# Side-chain replacements in a nanobody against an anti-sigma factor antagonist

The target is an anti-sigma factor antagonist from the Bacteroidota/Chlorobiota group.

Target sequence: MYFTINAEDNKYFIMCEGSLNAASVEEFRNTVEPFINEFRAPIVIDLDKVDYVSSAGIRAFLLLFRAAMAKAPQTGLHFMDMVTLANISPQVQQILDISGLSDSLKQWNEERNPQG

Starting nanobody, numbered sequentially: EVQLLESGGGLVQPGGSLRLSCAASGRSIINLDVGWFRQAPGKGREFVATIRASLLITYYGDSVKGRFTISRDNSKNTAYLQMNSLRAEDTAVYYCAAALNVAVPVDDSEIYFYWGQGTQVTVSS

Modelled complex:
């Protein structure tokens, strides 16, 4: 995988290119998780050029959100505001839907805001 | 935020039974996978069992298959671990844990977002 990192509007934009699978997941985690563990600003994971995500890739997303939830008390943000998955292709979106990740994140986001 | 509180631990003789409860608060567990891990003194954390939210599919560690049964009662926001035919090697602190219901392996403690404080189970004659 290849990564391009830009800072803009008090956010980090991390453009990912290639397949997120068992061979690339370690590189993805080592690139992205430090932005959460040493949190300075929200991150946007740009998946526009990601053509495939395996179950190992789904696990990597889960661990990223887990890291965000662990860090969130120190940031004053909800963990869903610390990490955004953006520009998801139809093929990858179908994988996220079938895995249950999309529904889990949607339900989590809805529960944080029922009364503010 | 989900808070998990285990109960039902204690001292029991070999061959005996205990039922552990994991009472959740702060959020419904209806859409969460709920599981149990255990840690004996001087050892790493071991996967015991998980029950998925979807289809209520259950998974067990090899050392407890056939002896332990995991269940859940969503109306009480509680999961249970029925432990039968207990052995000395089952002595450990038992932790309840919860994860998002996602199609990934459930025996990996890293995917569990929420953890209880643990309850001691001691199997001794």
């Amino acid at each position: 995988m290849y990564f391009t990192i830009n800072a803009e509007d008090n956010k980090y934009f991390i453009m990912c290119e290639g397949s997120l699978n068992a061979a690339s997941v370690e590189e993805f985690r080592n690139t992205v998780e430090p932005f959460i563990n040493e949190f300075r600003a929200p991150i946007v994971i740009d998946l526009d050029k990601v053509d495939y995500v395996s179950s190992a890739g789904i696990r990597a997303f889960l661990l990223l959100f887990r890291a965000a939830m662990a860090k969130a008390p120190q940031t004053g943000l909800h963990f869903m505001d610390m990490v955004t998955l953006a520009n998801i292709s139809p093929q990858v979106q179908q994988i996220l839907d079938i895995s249950g990740l999309s529904d889990s994140l949607k339900q989590w986001n809805e529960e944080r805001n029922p009364q503010g | 935020e989900v808070q998990l509180l285990e109960s039902g631990g204690g001292l029991v003789q070999p061959g005996g039974s205990l039922r552990l409860s994991c009472a959740a608060s702060g959020r419904s567990i209806i859409n969460l996978d709920v599981g149990w891990f255990r840690q004996a003194p001087g050892k790493g954390r071991e996967f015991v069992a998980t029950i998925r939210a979807s289809l209520l599919i259950t998974y067990y560690g090899d050392s407890v298959k056939g002896r332990f049964t995991i269940s859940r009662d969503n109306s009480k926001n509680t999961a249970y671990l029925q432990m039968n035919s207990l052995r000395a090697e089952d002595t450990a602190v038992y932790y309840c844990a919860a994860a998002l219901n996602v199609a990934v392996p459930v025996d990996d403690s890293e995917i569990y977002f929420y953890w209880g404080q643990g309850t001691q189970v001691t199997v001794s004659s």

Every structure and binding outcome here is predicted from a modeled interface, not measured.

## Ala103 to Asn, Ile111 to Thr, Phe113 to Met

In the binder's CDR3 loop, Ala103 shares a backbone hydrogen bond with target Ser99, Ile111 grazes target Arg59 and Leu63, and Phe113 rests against target Leu62, Phe65, Arg66 and Met69. Computed binding goes down sharply, and the starting design remains the template. No reliable pose emerges, and the loss cannot be assigned to one replacement.

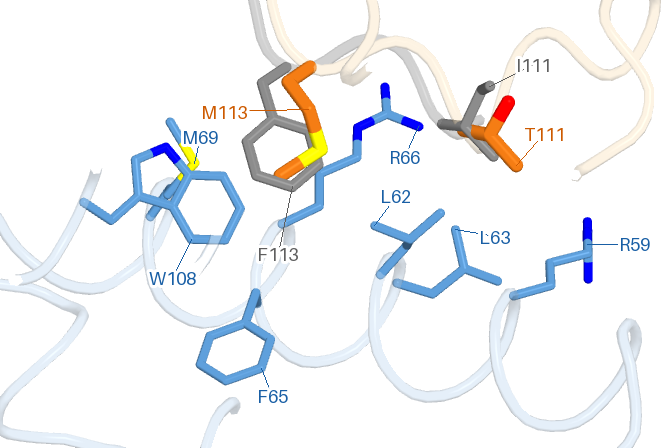
Phe113 to Met and Ile111 to Thr (old side chains gray, new orange), with target Arg59, Leu62, Phe65 and Met69 in blue. In every panel, a dashed line is a polar contact in that particular model; some don't hold up in repeat predictions, and the text doesn't count them.

## Pro105 to Asp

Pro105 in CDR3 has no lasting contact with the target. Predicted affinity is about the same, so the template stays. Aspartate also finds no partner, which may explain the tolerance, although some contacts shift elsewhere.

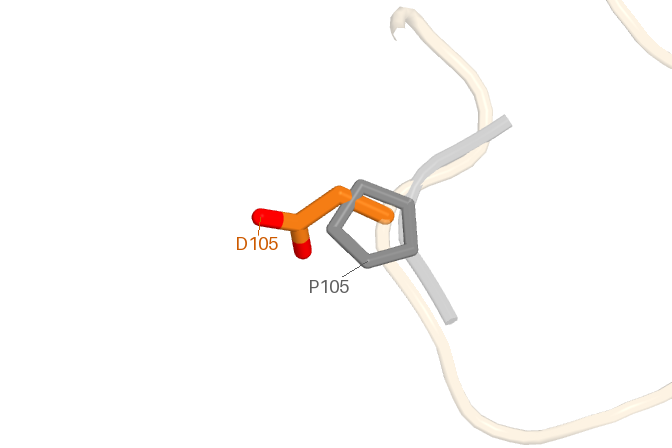
Pro105 to Asp, with no target residue close enough to draw.

## Arg27 to Thr, Val102 to Ala, Phe113 to Ile

Arg27 in CDR1 lies against target Trp108 and forms a salt bridge with target Glu111. Binder Val102 meets target Ser99 and Leu101, while Phe113 covers the target helix around Phe65. The variant is far less likely to bind, by the model. Its pose is uncertain, but shortening all three side chains plausibly sacrifices both packing and a charge pair.

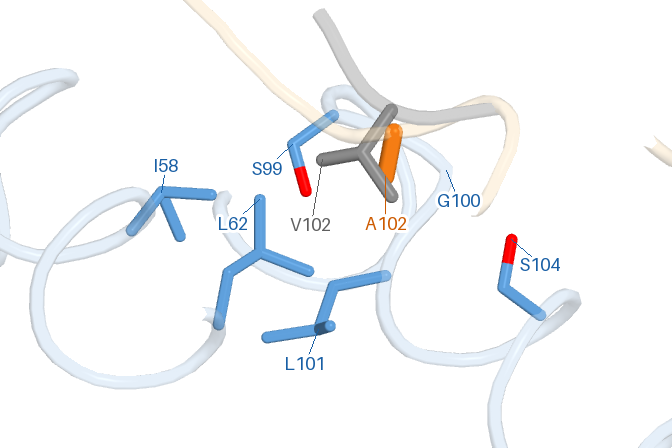
Val102 to Ala, overlaid on the template's pose near target Ser99 and Leu101.

## Ala103 to His

Binder Ala103 touches target Ser99 and bonds to its backbone. Computed binding hardly moves, and alanine stays. Histidine keeps those contacts and adds a hydrogen bond to the backbone of target Ile98, so an extra bond need not improve a prediction.

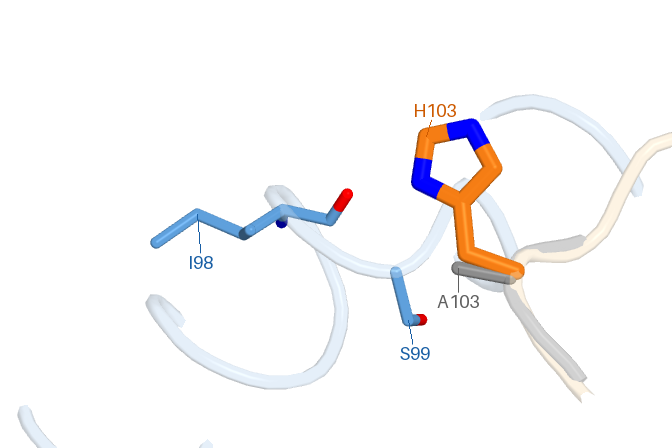
Ala103 to His beside target Ile98 and Ser99.

## Arg27 to Leu, Asp108 to Pro, Ile111 to Val

Binder Arg27 and Asp108 form salt bridges with target Glu111 and Arg59, respectively, while Ile111 only brushes the target. Predicted affinity is much lower, with no dependable pose. Neither leucine nor proline can supply a charge pair, and proline may also distort CDR3.

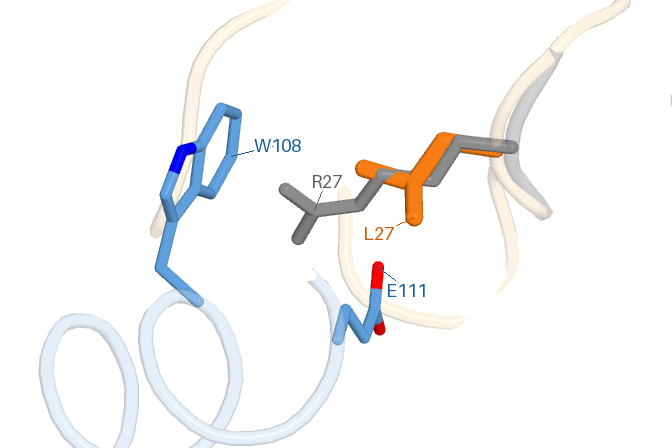
Arg27 to Leu, overlaid on the template's pose near target Trp108 and Glu111.

## Leu100 to Phe, Glu110 to Phe, Phe113 to Asp

In CDR3, Leu100 contacts target Leu62, Ser104 and Trp108, Glu110 pairs with target Arg59, and Phe113 lies on target Phe65 and its neighbors. These replacements are expected to hurt badly. The model cannot place the variant reliably; likely costs are a lost salt bridge and a charge facing a largely nonpolar patch.

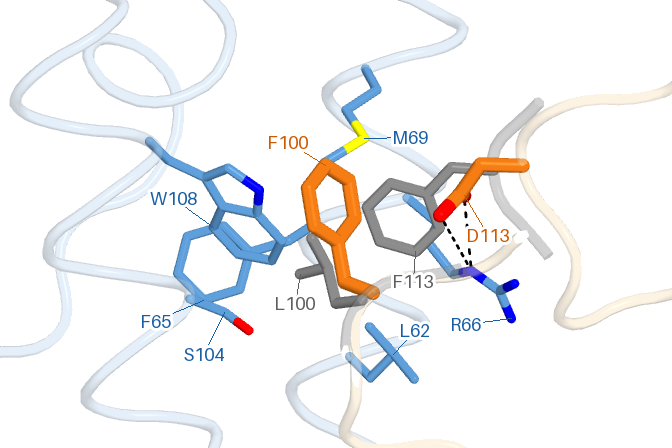
Leu100 to Phe and Phe113 to Asp among target Leu62, Phe65, Met69 and Trp108.

## Phe113 to Trp

Binder Phe113 sits against target Leu62, Phe65, Arg66 and Met69. With this replacement alone, computed binding goes down. The pose is unresolved, but aromatic character seems insufficient: the larger ring may fit poorly.

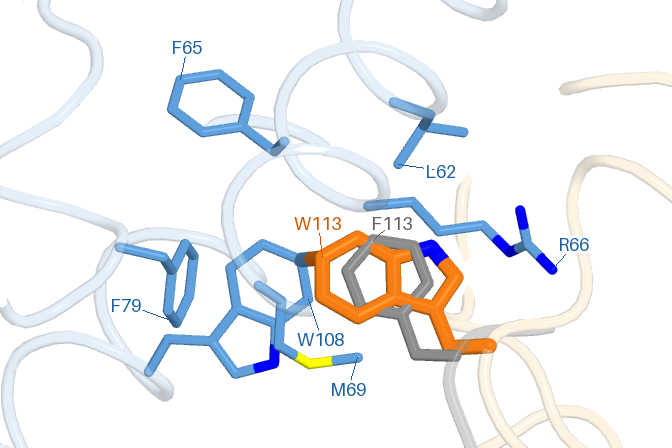
Phe113 to Trp near target Leu62, Phe65, Arg66 and Met69.

## Val102 to Ile, Ala103 to Phe, Tyr114 to Phe

Binder Val102 and Ala103 both touch target Ser99, and Tyr114, later in CDR3, leans on target Met69 and Trp108. By the model, this variant is less likely to bind. Added bulk may crowd the target near Ser99, though without a trustworthy pose this is a guess.

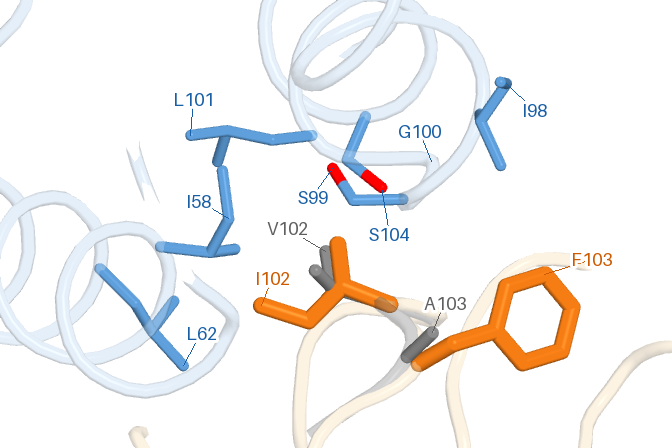
Val102 to Ile and Ala103 to Phe around target Ile98, Ser99 and Leu101.

## Val104 to Phe, Tyr112 to Met, Phe113 to Glu

Binder Val104 nestles against target Ile58 and Arg59. The backbone of binder Tyr112 bonds to target Arg66, which binder Phe113 also touches. Predicted affinity is far lower, and no clear pose results. Crowding at position 104 or a charge at 113 could be responsible.

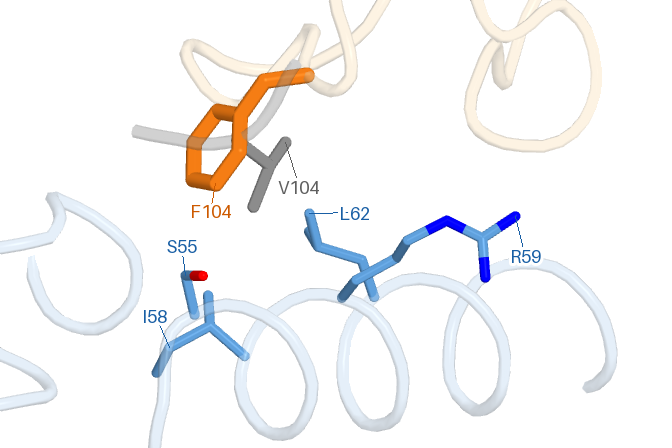
Val104 to Phe, overlaid on the template's pose near target Ser55, Ile58 and Arg59.

## Ala103 to Asp

Binder Ala103 meets target Ser99, backbone to backbone. Computed binding goes up, and this variant becomes the template. Aspartate makes the same contacts as alanine, so they do not explain the gain.

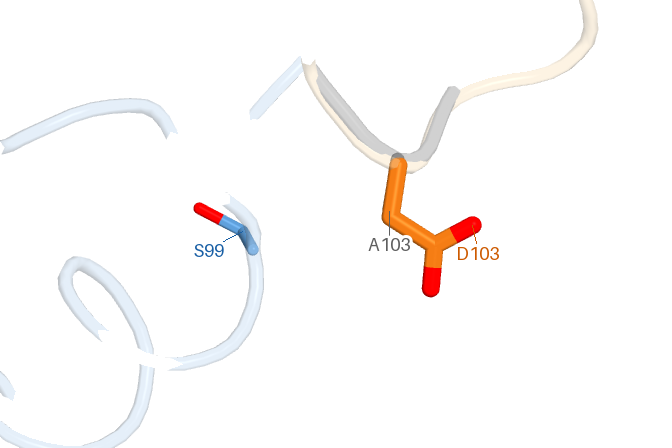
Ala103 to Asp beside target Ser99.

## Ser28 to Arg

Ser28 in CDR1 has no consistent partner on the target. Predicted affinity is essentially unchanged, and serine stays. Arginine finds no partner either, which probably explains why its charge matters little.

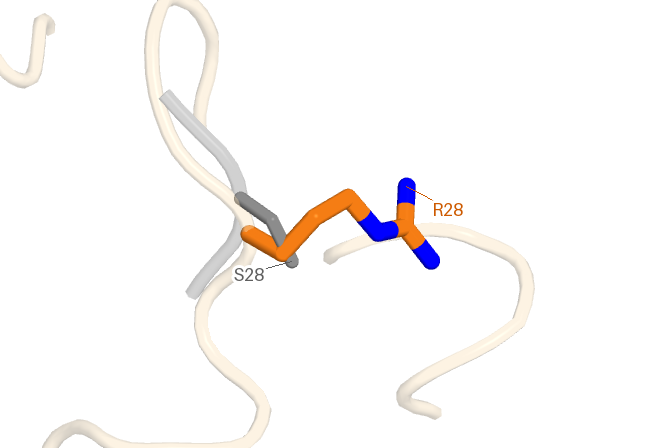
Ser28 to Arg, with no target residue near enough to show.

## Asn101 to Tyr, Phe113 to Glu, Tyr114 to Ile

Binder Asn101 skims target Ser99, Gly100 and Ser104, while binder Phe113 and Tyr114 together cover target Phe65, Arg66, Met69 and Trp108. Computed binding goes down steeply, leaving the pose in doubt. Once more an acid at position 113 accompanies a large loss, though it is never tested alone.

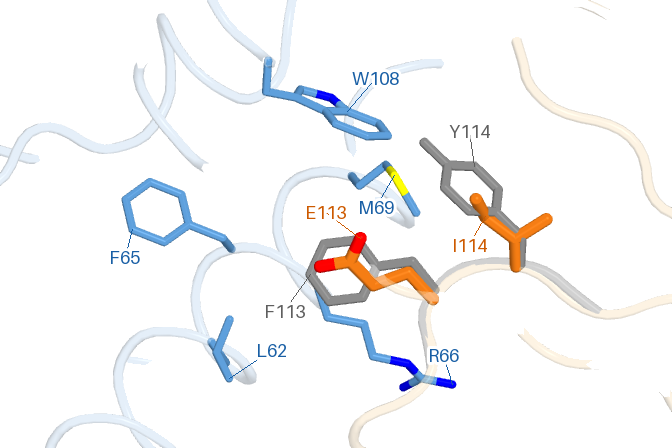
Phe113 to Glu and Tyr114 to Ile, overlaid on the template's pose near target Phe65, Met69 and Trp108.

## Leu100 to Trp

Binder Leu100 touches target Leu62, Ser104 and Trp108. Predicted affinity is higher, and Trp100 joins Asp103 in the template.

Tryptophan keeps those partners and also reaches target Phe65, Met69, Phe79, Leu101 and Leu105. Its broad ring probably fills a hydrophobic pocket that leucine only partly occupies. Binder Glu110 also gains a salt bridge with target Arg29 and contact with target Leu63, while binder Tyr112 loses its backbone bond to target Arg66.

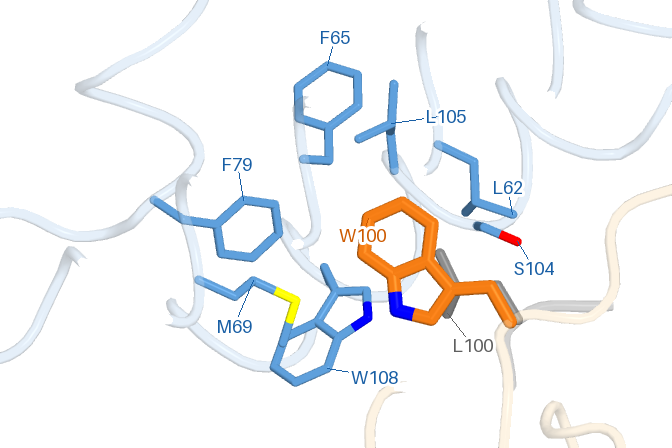
Leu100 to Trp among target Leu62, Phe65, Phe79, Leu105 and Trp108.

## Asn101 to Asp, Asp103 to Asn, Ile111 to Val

Binder Asn101 lightly touches the target around Gly100, Asp103 bonds to target Ser99, and Ile111 now rests on target Leu62. The combination is expected to hurt and is dropped. Positions 101 and 103 keep their contacts, but Val111 meets target Arg59 instead, and binder Glu110 leaves target Leu63. Either the relocated charge or the altered packing could be the cause.

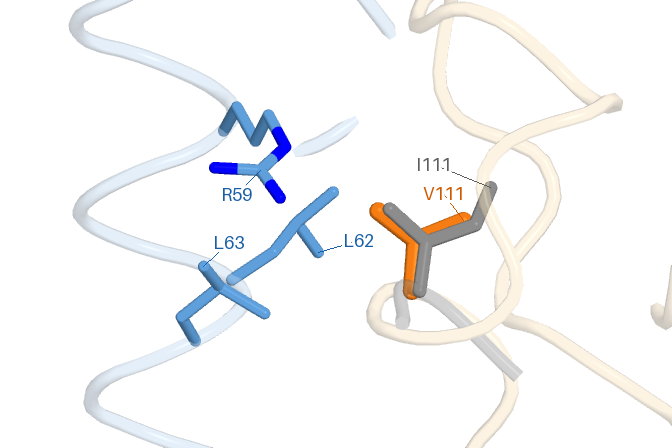
Ile111 to Val near target Arg59, Leu62 and Leu63.

## Arg27 to Pro, Asn31 to Trp, Tyr114 to Arg

In CDR1, Arg27 pairs with target Glu111 and Asn31 touches target Gln107. Binder Tyr114 lies on target Met69 and Trp108. The model rates this variant much less likely to bind.

Trp31 still meets target Gln107, but Pro27 loses hold of the target, Arg114 only grazes target Met69, and binder Phe113 slips off target Leu62. Losing both the salt bridge and the packing around target Trp108 is a likely explanation.

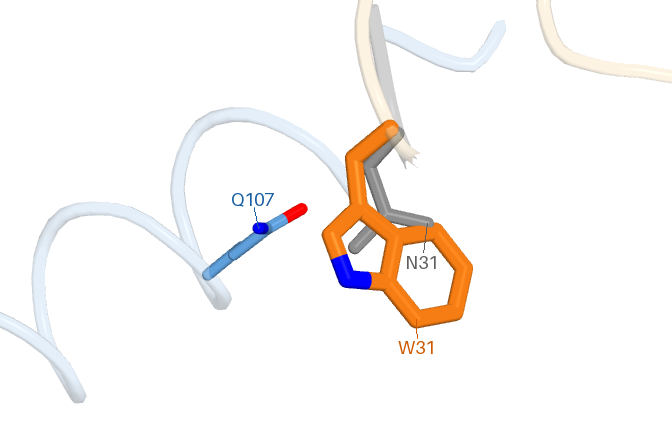
Asn31 to Trp beside target Gln107.

## Ser28 to Arg, Ile30 to Ser, Tyr114 to Phe

Ser28 and Ile30 in CDR1 make no stable target contact, whereas binder Tyr114 touches target Met69 and Trp108. Computed binding goes up greatly, and all three replacements enter the template.

Phe114 keeps both partners, Arg28 and Ser30 remain unengaged, and binder Asn31 gains a hydrogen bond to target Gln107. Removing the tyrosine hydroxyl may suit the nonpolar surface, or CDR1 may settle differently. Arg28 alone makes little difference on an earlier template, but the credit here cannot be divided.

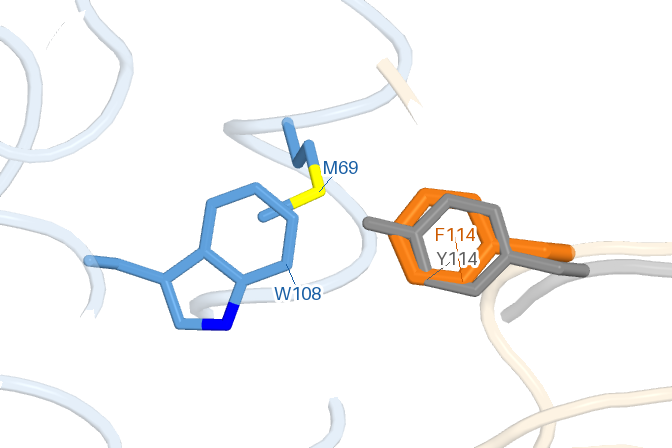
Tyr114 to Phe against target Met69 and Trp108.

## Phe113 to Leu

Binder Phe113 spans target Leu62, Phe65, Arg66 and Met69. Predicted affinity is lower, so phenylalanine stays. Leucine retains only target Arg66 and Met69, and binder Glu110 loses its contacts with target Arg29 and Leu63. Although hydrophobic, leucine seems too small to cover this patch.

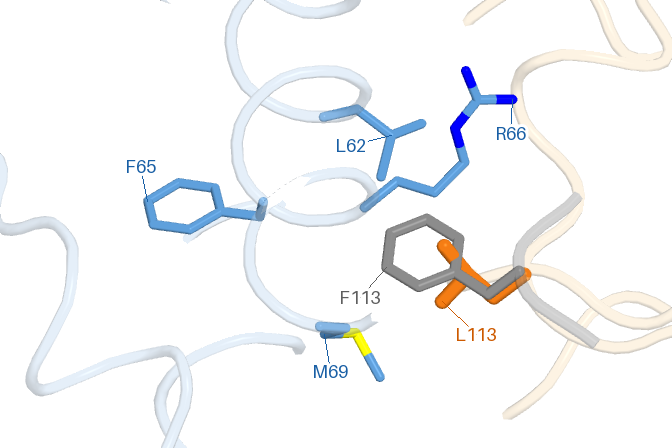
Phe113 to Leu near target Leu62, Phe65, Arg66 and Met69.

## The final design and what this target wants

The best design carries Ser28 to Arg, Ile30 to Ser, Leu100 to Trp, Ala103 to Asp and Tyr114 to Phe. Its predicted affinity is far higher than the starting nanobody's, and its interface is modeled with confidence.

Final sequence: EVQLLESGGGLVQPGGSLRLSCAASGRRISNLDVGWFRQAPGKGREFVATIRASLLITYYGDSVKGRFTISRDNSKNTAYLQMNSLRAEDTAVYYCAAAWNVDVPVDDSEIYFFWGQGTQVTVSS

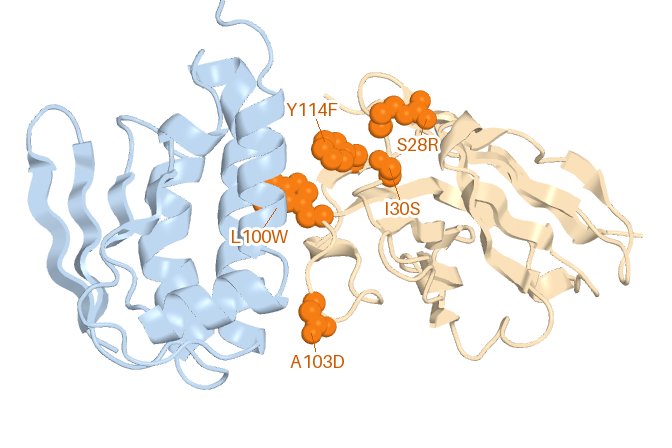
The final complex, with the target pale blue, the binder pale orange and the replaced side chains as orange spheres.

The predictions favor an aromatic core in CDR3: Trp100 in the pocket lined by target Phe65, Phe79 and Leu105, Phe113 along the target helix from Leu62 to Met69, and Phe114 against target Met69 and Trp108. Binder Val102, Val104 and Ile111 add smaller nonpolar contacts, though none is tested alone.

Around that core, the favored design pairs binder Arg27 with target Glu111, Asp108 with target Arg59, Glu110 with target Arg29 and Arg59, and Asn31 with target Gln107. Binder position 103 holds target Ser99 through its backbone, and the model prefers aspartate there.

The clearest thing to avoid is replacing binder Phe113, where both tryptophan and leucine lower predicted affinity. With less certainty, the combined variants also argue against charges at binder positions 113 and 114 and against removing the salt bridges.